The target was a DUF2007 domain-containing protein from Halobacillus.

Target sequence: MPIGNWFDQTQWELLFSTDDLNDYYGRLGTLKNEGIEVKTKTLSSGSAHGGGASIACIYQVFVRKPILHQASEALEM

Starting binder sequence: SSEELALKKILKKIAKALEKAAKTAPKKTSAKYIGVALHVSEFIDSDPSGVNQVIAVLKNNPDAQRVALKAVND

Here is the predicted structure of the unmutated complex.
């Protein structure tokens, strides 16, 4: 059955990505308030070894593929 | 240190008060309370002196600040 593959229903899809902590937590709060299951990932490109260098972080939120449109509508995207 | 533990306890109390307040708040306010509570919780875990970071977060969220101040004064 190529259409309606059940593995697609379990796949995590990127909902949004941001480098702004306030944006990240604001949207995350909305999703959690709606009862939407999320997976989060933080990508950092910096090294703490570098001393005074700032660590650049990208905050990513994933949702299950079948609820991508629901989650996008909850965030008014 | 005992000061860090006391601050951590206060910050956890704030996060829990926001989560509790979210249960009875209008939807948009509830989402903000949950978001601030999540943000505060991450500062507690990543920075032992996290009070300054929590103050900054609360300055951007006046309703959440009011909830936090009440919780601290209780």
């Amino acid at each position: 059955m190529p259409i309606g593959n059940w593995f697609d229903q379990t796949q995590w899809e990127l909902l949004f990505s941001t480098d702004d902590l306030n944006d990240y937590y604001g949207r995350l709060g909305t999703l959690k308030n709606e009862g939407i299951e999320v997976k989060t990932k933080t990508l950092s490109s910096g090294s703490a070894h570098g001393g005074g260098a700032s660590i650049a972080c990208i905050y990513q939120v994933f949702v299950r593929k079948p609820i991508l449109h629901q989650a996008s509508e909850a965030l008014e995207m | 240190s005992s000061e860090e533990l006391a601050l951590k306890k206060i910050l956890k109390k704030i996060a829990k008060a926001l989560e509790k307040a979210a249960k009875t708040a209008p939807k948009k306010t509830s989402a903000k309370y949950i978001g601030v509570a999540l943000h505060v919780s991450e500062f507690i875990d990543s920075d032992p002196s996290g009070v300054n970071q929590v103050i900054a977060v609360l300055k951007n969220n006046p309703d959440a600040q009011r909830v936090a101040l009440k919780a601290v004064n209780d």

Every structure and effect on binding described here came from computation, not experiment.

The first design changed the binder's histidine 39 to alanine, glycine 50 to alanine and glutamine 53 to histidine, and was predicted to enhance affinity greatly. On helix 2, His39 had rested against target Leu21 and Tyr25; Ala39 kept only Tyr25. On helix 3, position 50 stayed out of steady contact, but His53, unlike the glutamine, met target Leu21, Tyr25 and Tyr59 and hydrogen-bonded to Tyr25. Binder Glu42 and Val57 also gained Tyr25, Leu38 lost it, and Asn60 reached target Asn22. A ring that both packs and hydrogen-bonds plausibly suited this tyrosine patch, although no mutation was tested alone. All three were carried forward.

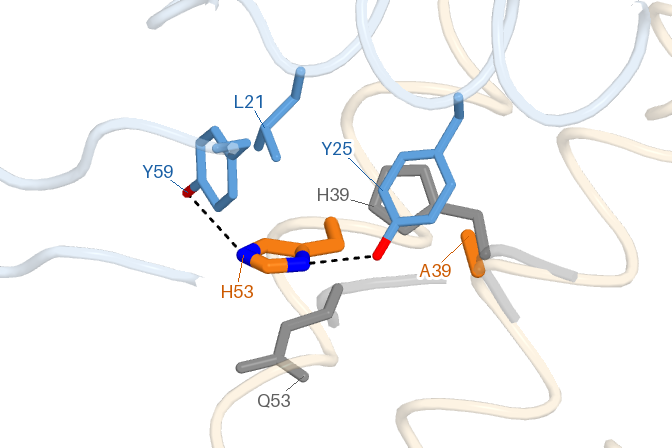
Glutamine 53 to histidine and histidine 39 to alanine, with the old binder overlaid on the new pose, old side chains gray, new ones orange, and target Leu21, Tyr25 and Tyr59 blue. Dashes in these pictures mark polar contacts in a single prediction; the description keeps to bonds found in a majority of the models.

With serine 30 to leucine and alanine 39 to tryptophan, the binder was predicted to grip far worse than the best design so far. Ser30 had grazed target Asn33, and Ala39 had sat against Tyr25. No reliable complex emerged, so crowding by tryptophan remained only a possible cause.

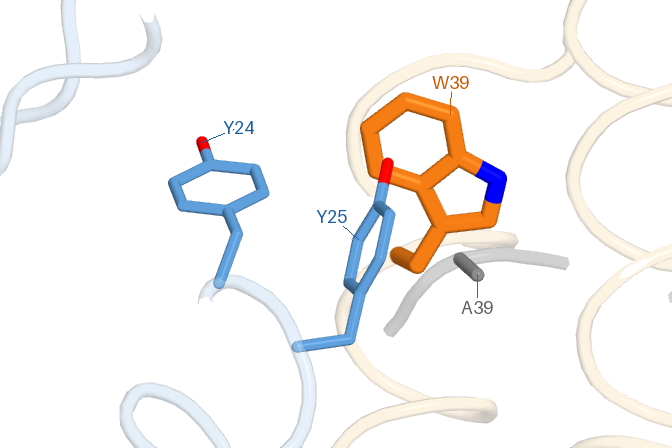
Alanine 39 to tryptophan, overlaid on the earlier pose, near target Tyr24 and Tyr25.

The design combining isoleucine 34 to valine, leucine 38 to phenylalanine and glutamate 42 to glycine showed reduced predicted binding. Val34 still met target Gly29 and Lys32, and Phe38 added Tyr25 to leucine's partners, Leu28 and Lys32. Gly42, however, lost the hydrogen bond to Tyr25. That loss, or glycine's tendency to loosen a helix, may have outweighed the added packing.

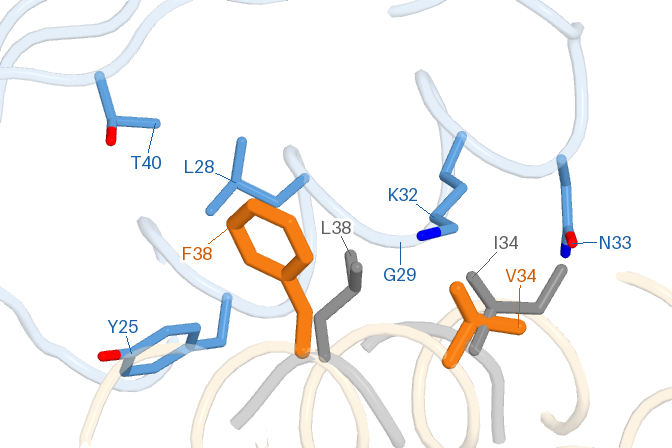
Leucine 38 to phenylalanine and isoleucine 34 to valine, with target Tyr25, Leu28, Gly29 and Lys32.

For alanine 31 to asparagine with glycine 35 to valine, the computation gave far weaker binding. Binder Ala31 had lain against target Thr30, while Gly35 had brushed Tyr25 and Gly29. The variant could not be placed with confidence, perhaps because larger side chains kept helix 2 from approaching closely.

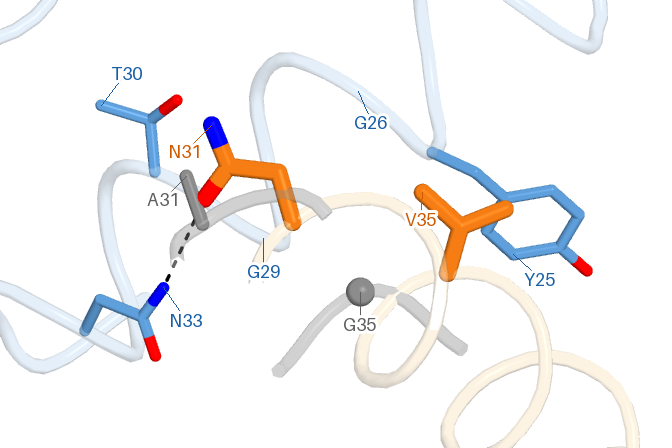
Alanine 31 to asparagine and glycine 35 to valine, with target Tyr25, Gly29 and Thr30.

The complex carrying alanine 39 to leucine and histidine 53 to glutamine was predicted to be far less tight than that of the best design so far. Both original residues had touched target Tyr25, with His53 also reaching Leu21 and Tyr59. No dependable pose remained to show which mutation mattered.

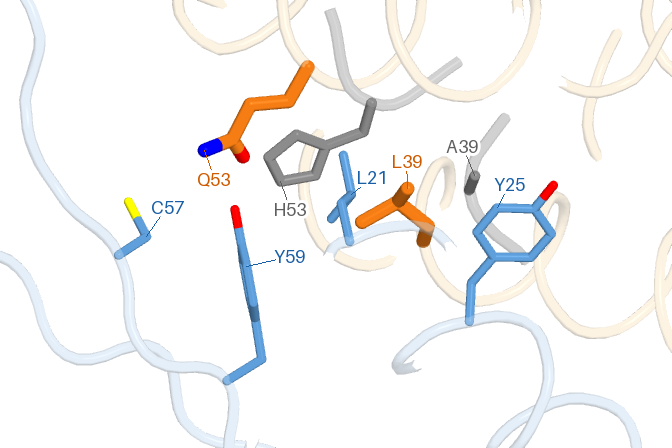
Histidine 53 to glutamine and alanine 39 to leucine, with target Leu21, Tyr25 and Tyr59.

Next came lysine 27 to isoleucine, alanine 31 to leucine and glutamate 42 to glutamine, and predicted binding worsened sharply. Isoleucine could not replace Lys27's salt bridge to target Glu34, and leucine added bulk where Ala31 had met Thr30. Glutamine might have preserved the hydrogen bond to Tyr25, but the model was too uncertain to tell.

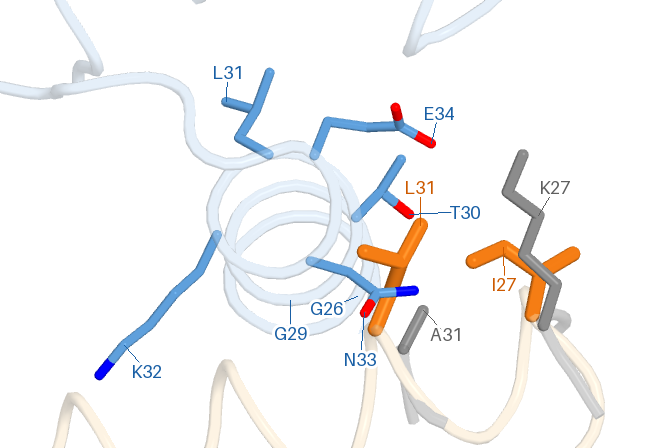
Alanine 31 to leucine and lysine 27 to isoleucine, overlaid on the earlier pose, with target Thr30, Asn33 and Glu34.

Lysine 27 to glutamate, alanine 39 to glycine and alanine 56 to aspartate were together classed as strongly affinity-reducing in the prediction. No convincing complex formed. Glu27 may have repelled its former partner, target Glu34; Gly39 lacked the methyl group that had touched Tyr25; and Asp56 introduced charge where alanine had skimmed Leu21 and Asn22.

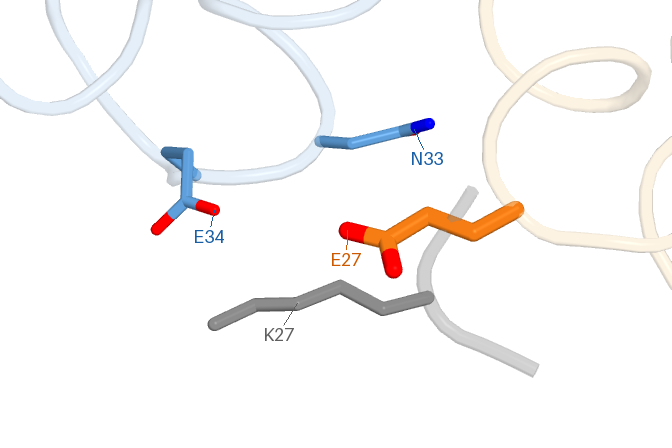
Lysine 27 to glutamate, with target Asn33 and Glu34.

With alanine 39 to leucine alone, the modelled grip was far worse. The contact with target Tyr25 gave way to an unreliable pose, showing that this mutation could by itself account for the earlier loss with Gln53. The starting binder had accommodated histidine here, so the likely problem was fitting a branched side chain into the newer arrangement.

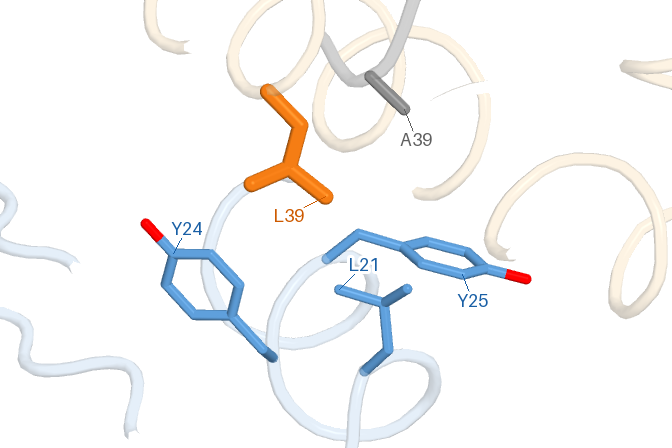
Alanine 39 to leucine, with target Leu21, Tyr24 and Tyr25.

The variant with alanine 22 to glutamate and leucine 38 to lysine showed greatly reduced predicted binding. Binder Ala22, on helix 1, had made no lasting contact, whereas Leu38 had leaned on target Leu28 and Lys32. A positive charge beside a leucine and another lysine was a plausible liability, though there was no trustworthy pose to confirm it.

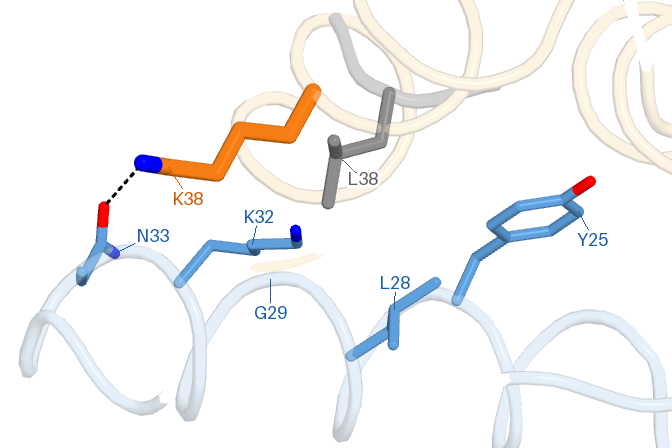
Leucine 38 to lysine, with target Tyr25, Leu28 and Lys32.

Computed binding for histidine 53 to asparagine with asparagine 60 to serine was essentially unaltered. Asn53 kept target Leu21 but lost Tyr25 and Tyr59, while Ser60 kept the hydrogen bond to Asn22 without the packing. Binder Leu38 gained Tyr25 and Val57 gained Leu21, which may have compensated. Histidine was thus not indispensable, but the best design so far stayed unchanged.

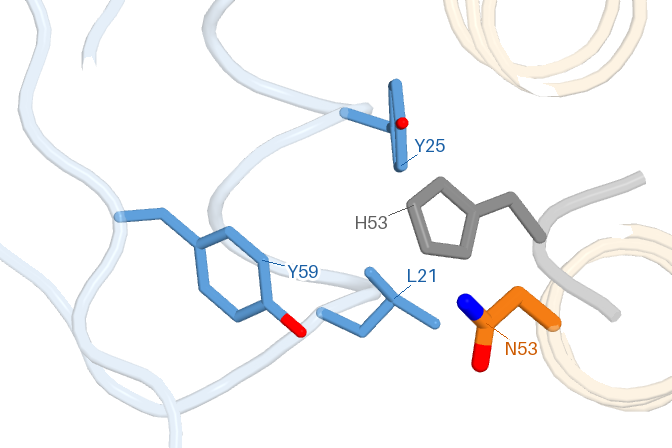
Histidine 53 to asparagine, with target Leu21, Tyr25 and Tyr59.

The complex with leucine 38 to isoleucine was predicted to be tighter than that of the best design so far. Ile38 retained target Leu28 and Lys32 and added Tyr25, against which binder Glu42 now also packed. Since the two side chains are equal in size and similarly hydrophobic, the gain probably came from shape, isoleucine branching nearer the backbone. This mutation was kept.

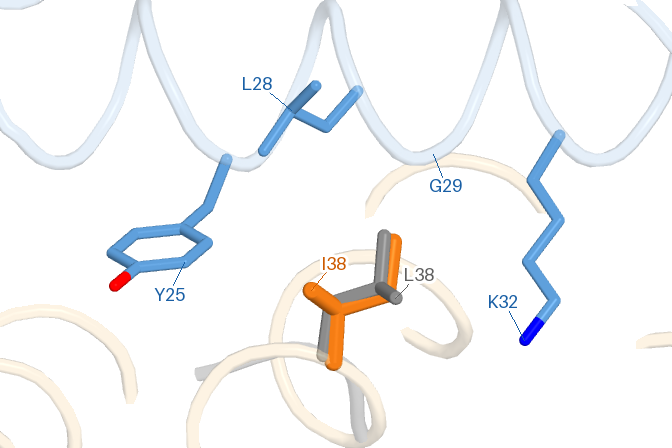
Leucine 38 to isoleucine, with target Tyr25, Leu28 and Lys32.

Next came serine 30 to tyrosine, alanine 39 to leucine and alanine 56 to threonine, and predicted binding fell steeply. Binder Ser30 had hydrogen-bonded to target Asn33, Ala39 had touched Tyr25, and Ala56 had met Leu21. No credible pose was found, but because Leu39 had already done this alone, little could be concluded about the other mutations.

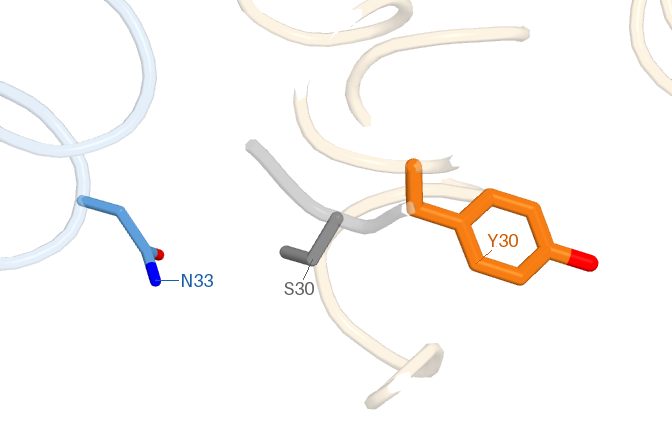
Serine 30 to tyrosine, with target Asn33.

Glycine 35 to proline with alanine 56 to leucine was predicted to reduce affinity greatly. Gly35 had lightly touched target Tyr25 and Gly29, and Ala56 had rested on Leu21. The variant's placement was uncertain; proline may have distorted helix 2, or leucine may have crowded Leu21.

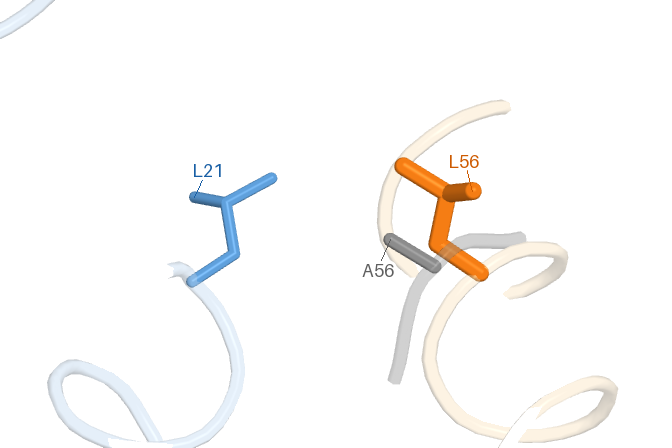
Alanine 56 to leucine, overlaid on the earlier pose, with target Leu21.

With valine 40 to alanine and aspartate 74 to asparagine, the binder was predicted to grip better. Neither position 40, on helix 2, nor position 74, at the chain's end, touched the target steadily before or after, so the contacts did not explain the gain. Both mutations were carried forward.

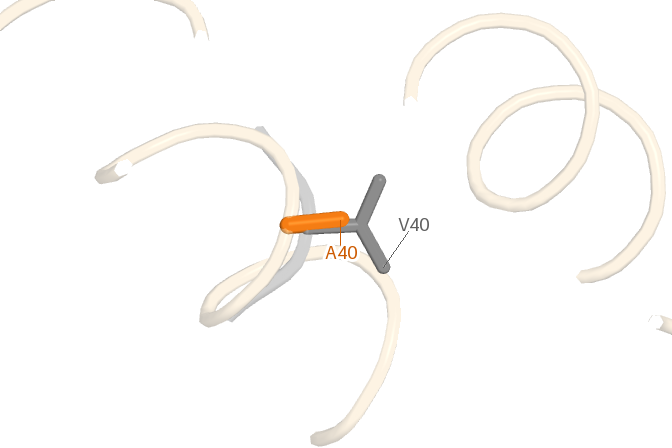
Valine 40 to alanine, with no target residue close enough to be drawn.

The design with isoleucine 38 to threonine and histidine 53 to leucine showed much weaker predicted binding. Thr38 kept target Leu28 and Lys32 but lost Tyr25. Leu53 kept only Leu21, giving up Tyr59 and both the packing and hydrogen bond with Tyr25. Binder Val57 gained Leu21, as in the Asn53 design, but this time position 38 did not cover Tyr25, which may explain the different result.

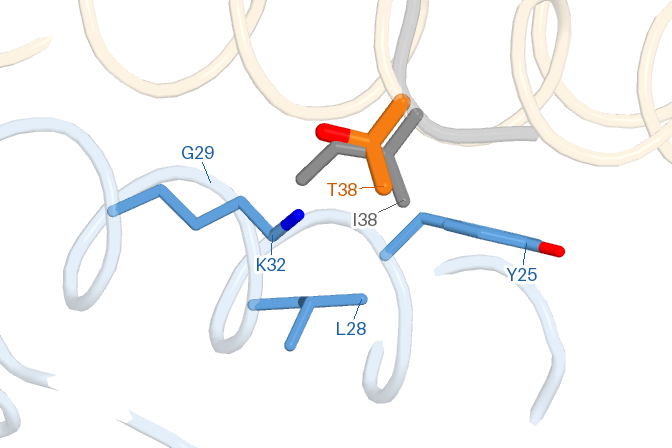
Isoleucine 38 to threonine, with target Tyr25, Leu28 and Lys32.

For isoleucine 38 to tyrosine, valine 57 to histidine and asparagine 60 to leucine, computed binding was far weaker. Ile38 had spanned target Tyr25, Leu28 and Lys32, Val57 had met Asn22 and Tyr25, and Asn60 had grazed Asn22. Two new rings may have overfilled the space around Tyr25, but no reliable pose was available to check.

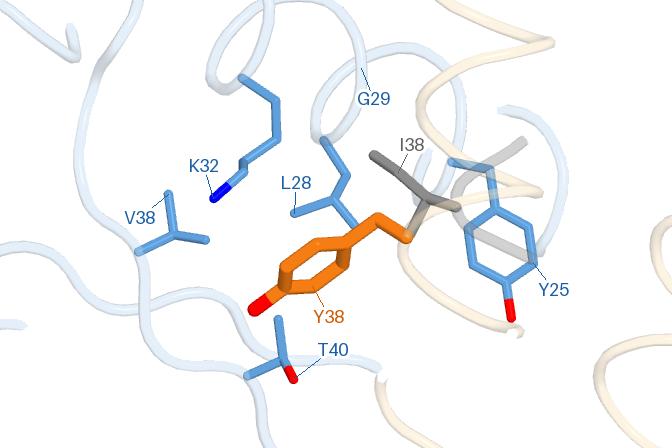
Isoleucine 38 to tyrosine, with target Tyr25, Leu28 and Lys32.

The best design overall carried Ile38, Ala39, Ala40, Ala50, His53 and Asn74. It had a confidently modelled interface and was predicted to bind far better than the starting binder.

Final binder sequence: SSEELALKKILKKIAKALEKAAKTAPKKTSAKYIGVAIAASEFIDSDPSAVNHVIAVLKNNPDAQRVALKAVNN

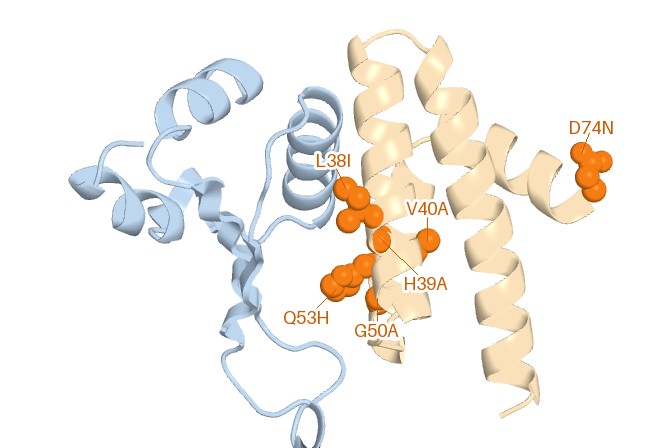
The final complex, with the target pale blue, the binder pale orange and the side chains that differ from the start as orange spheres.

The predictions favored a binder that surrounded target Tyr25 from helices 2 and 3. Binder position 38 did best with the hydrophobic, branched isoleucine, and position 39 with a small alanine. Glu42 and His53 supplied packing and hydrogen bonds to Tyr25, with His53 also reaching Leu21 and Tyr59, although asparagine at 53 was tolerated alongside Ser60. Binder Val57 covered target Asn22 and Tyr25. Farther along, binder Ile34 met target Gly29 and Lys32, a small Ala31 met Thr30, and a polar Ser30 hydrogen-bonded to Asn33.

The clearest thing to avoid was leucine at binder position 39. On the weaker evidence of combined mutations, the predictions also disfavored larger residues at 30, 31, 35 and 56, aromatic or polar residues at 38, and giving up Lys27 or Glu42.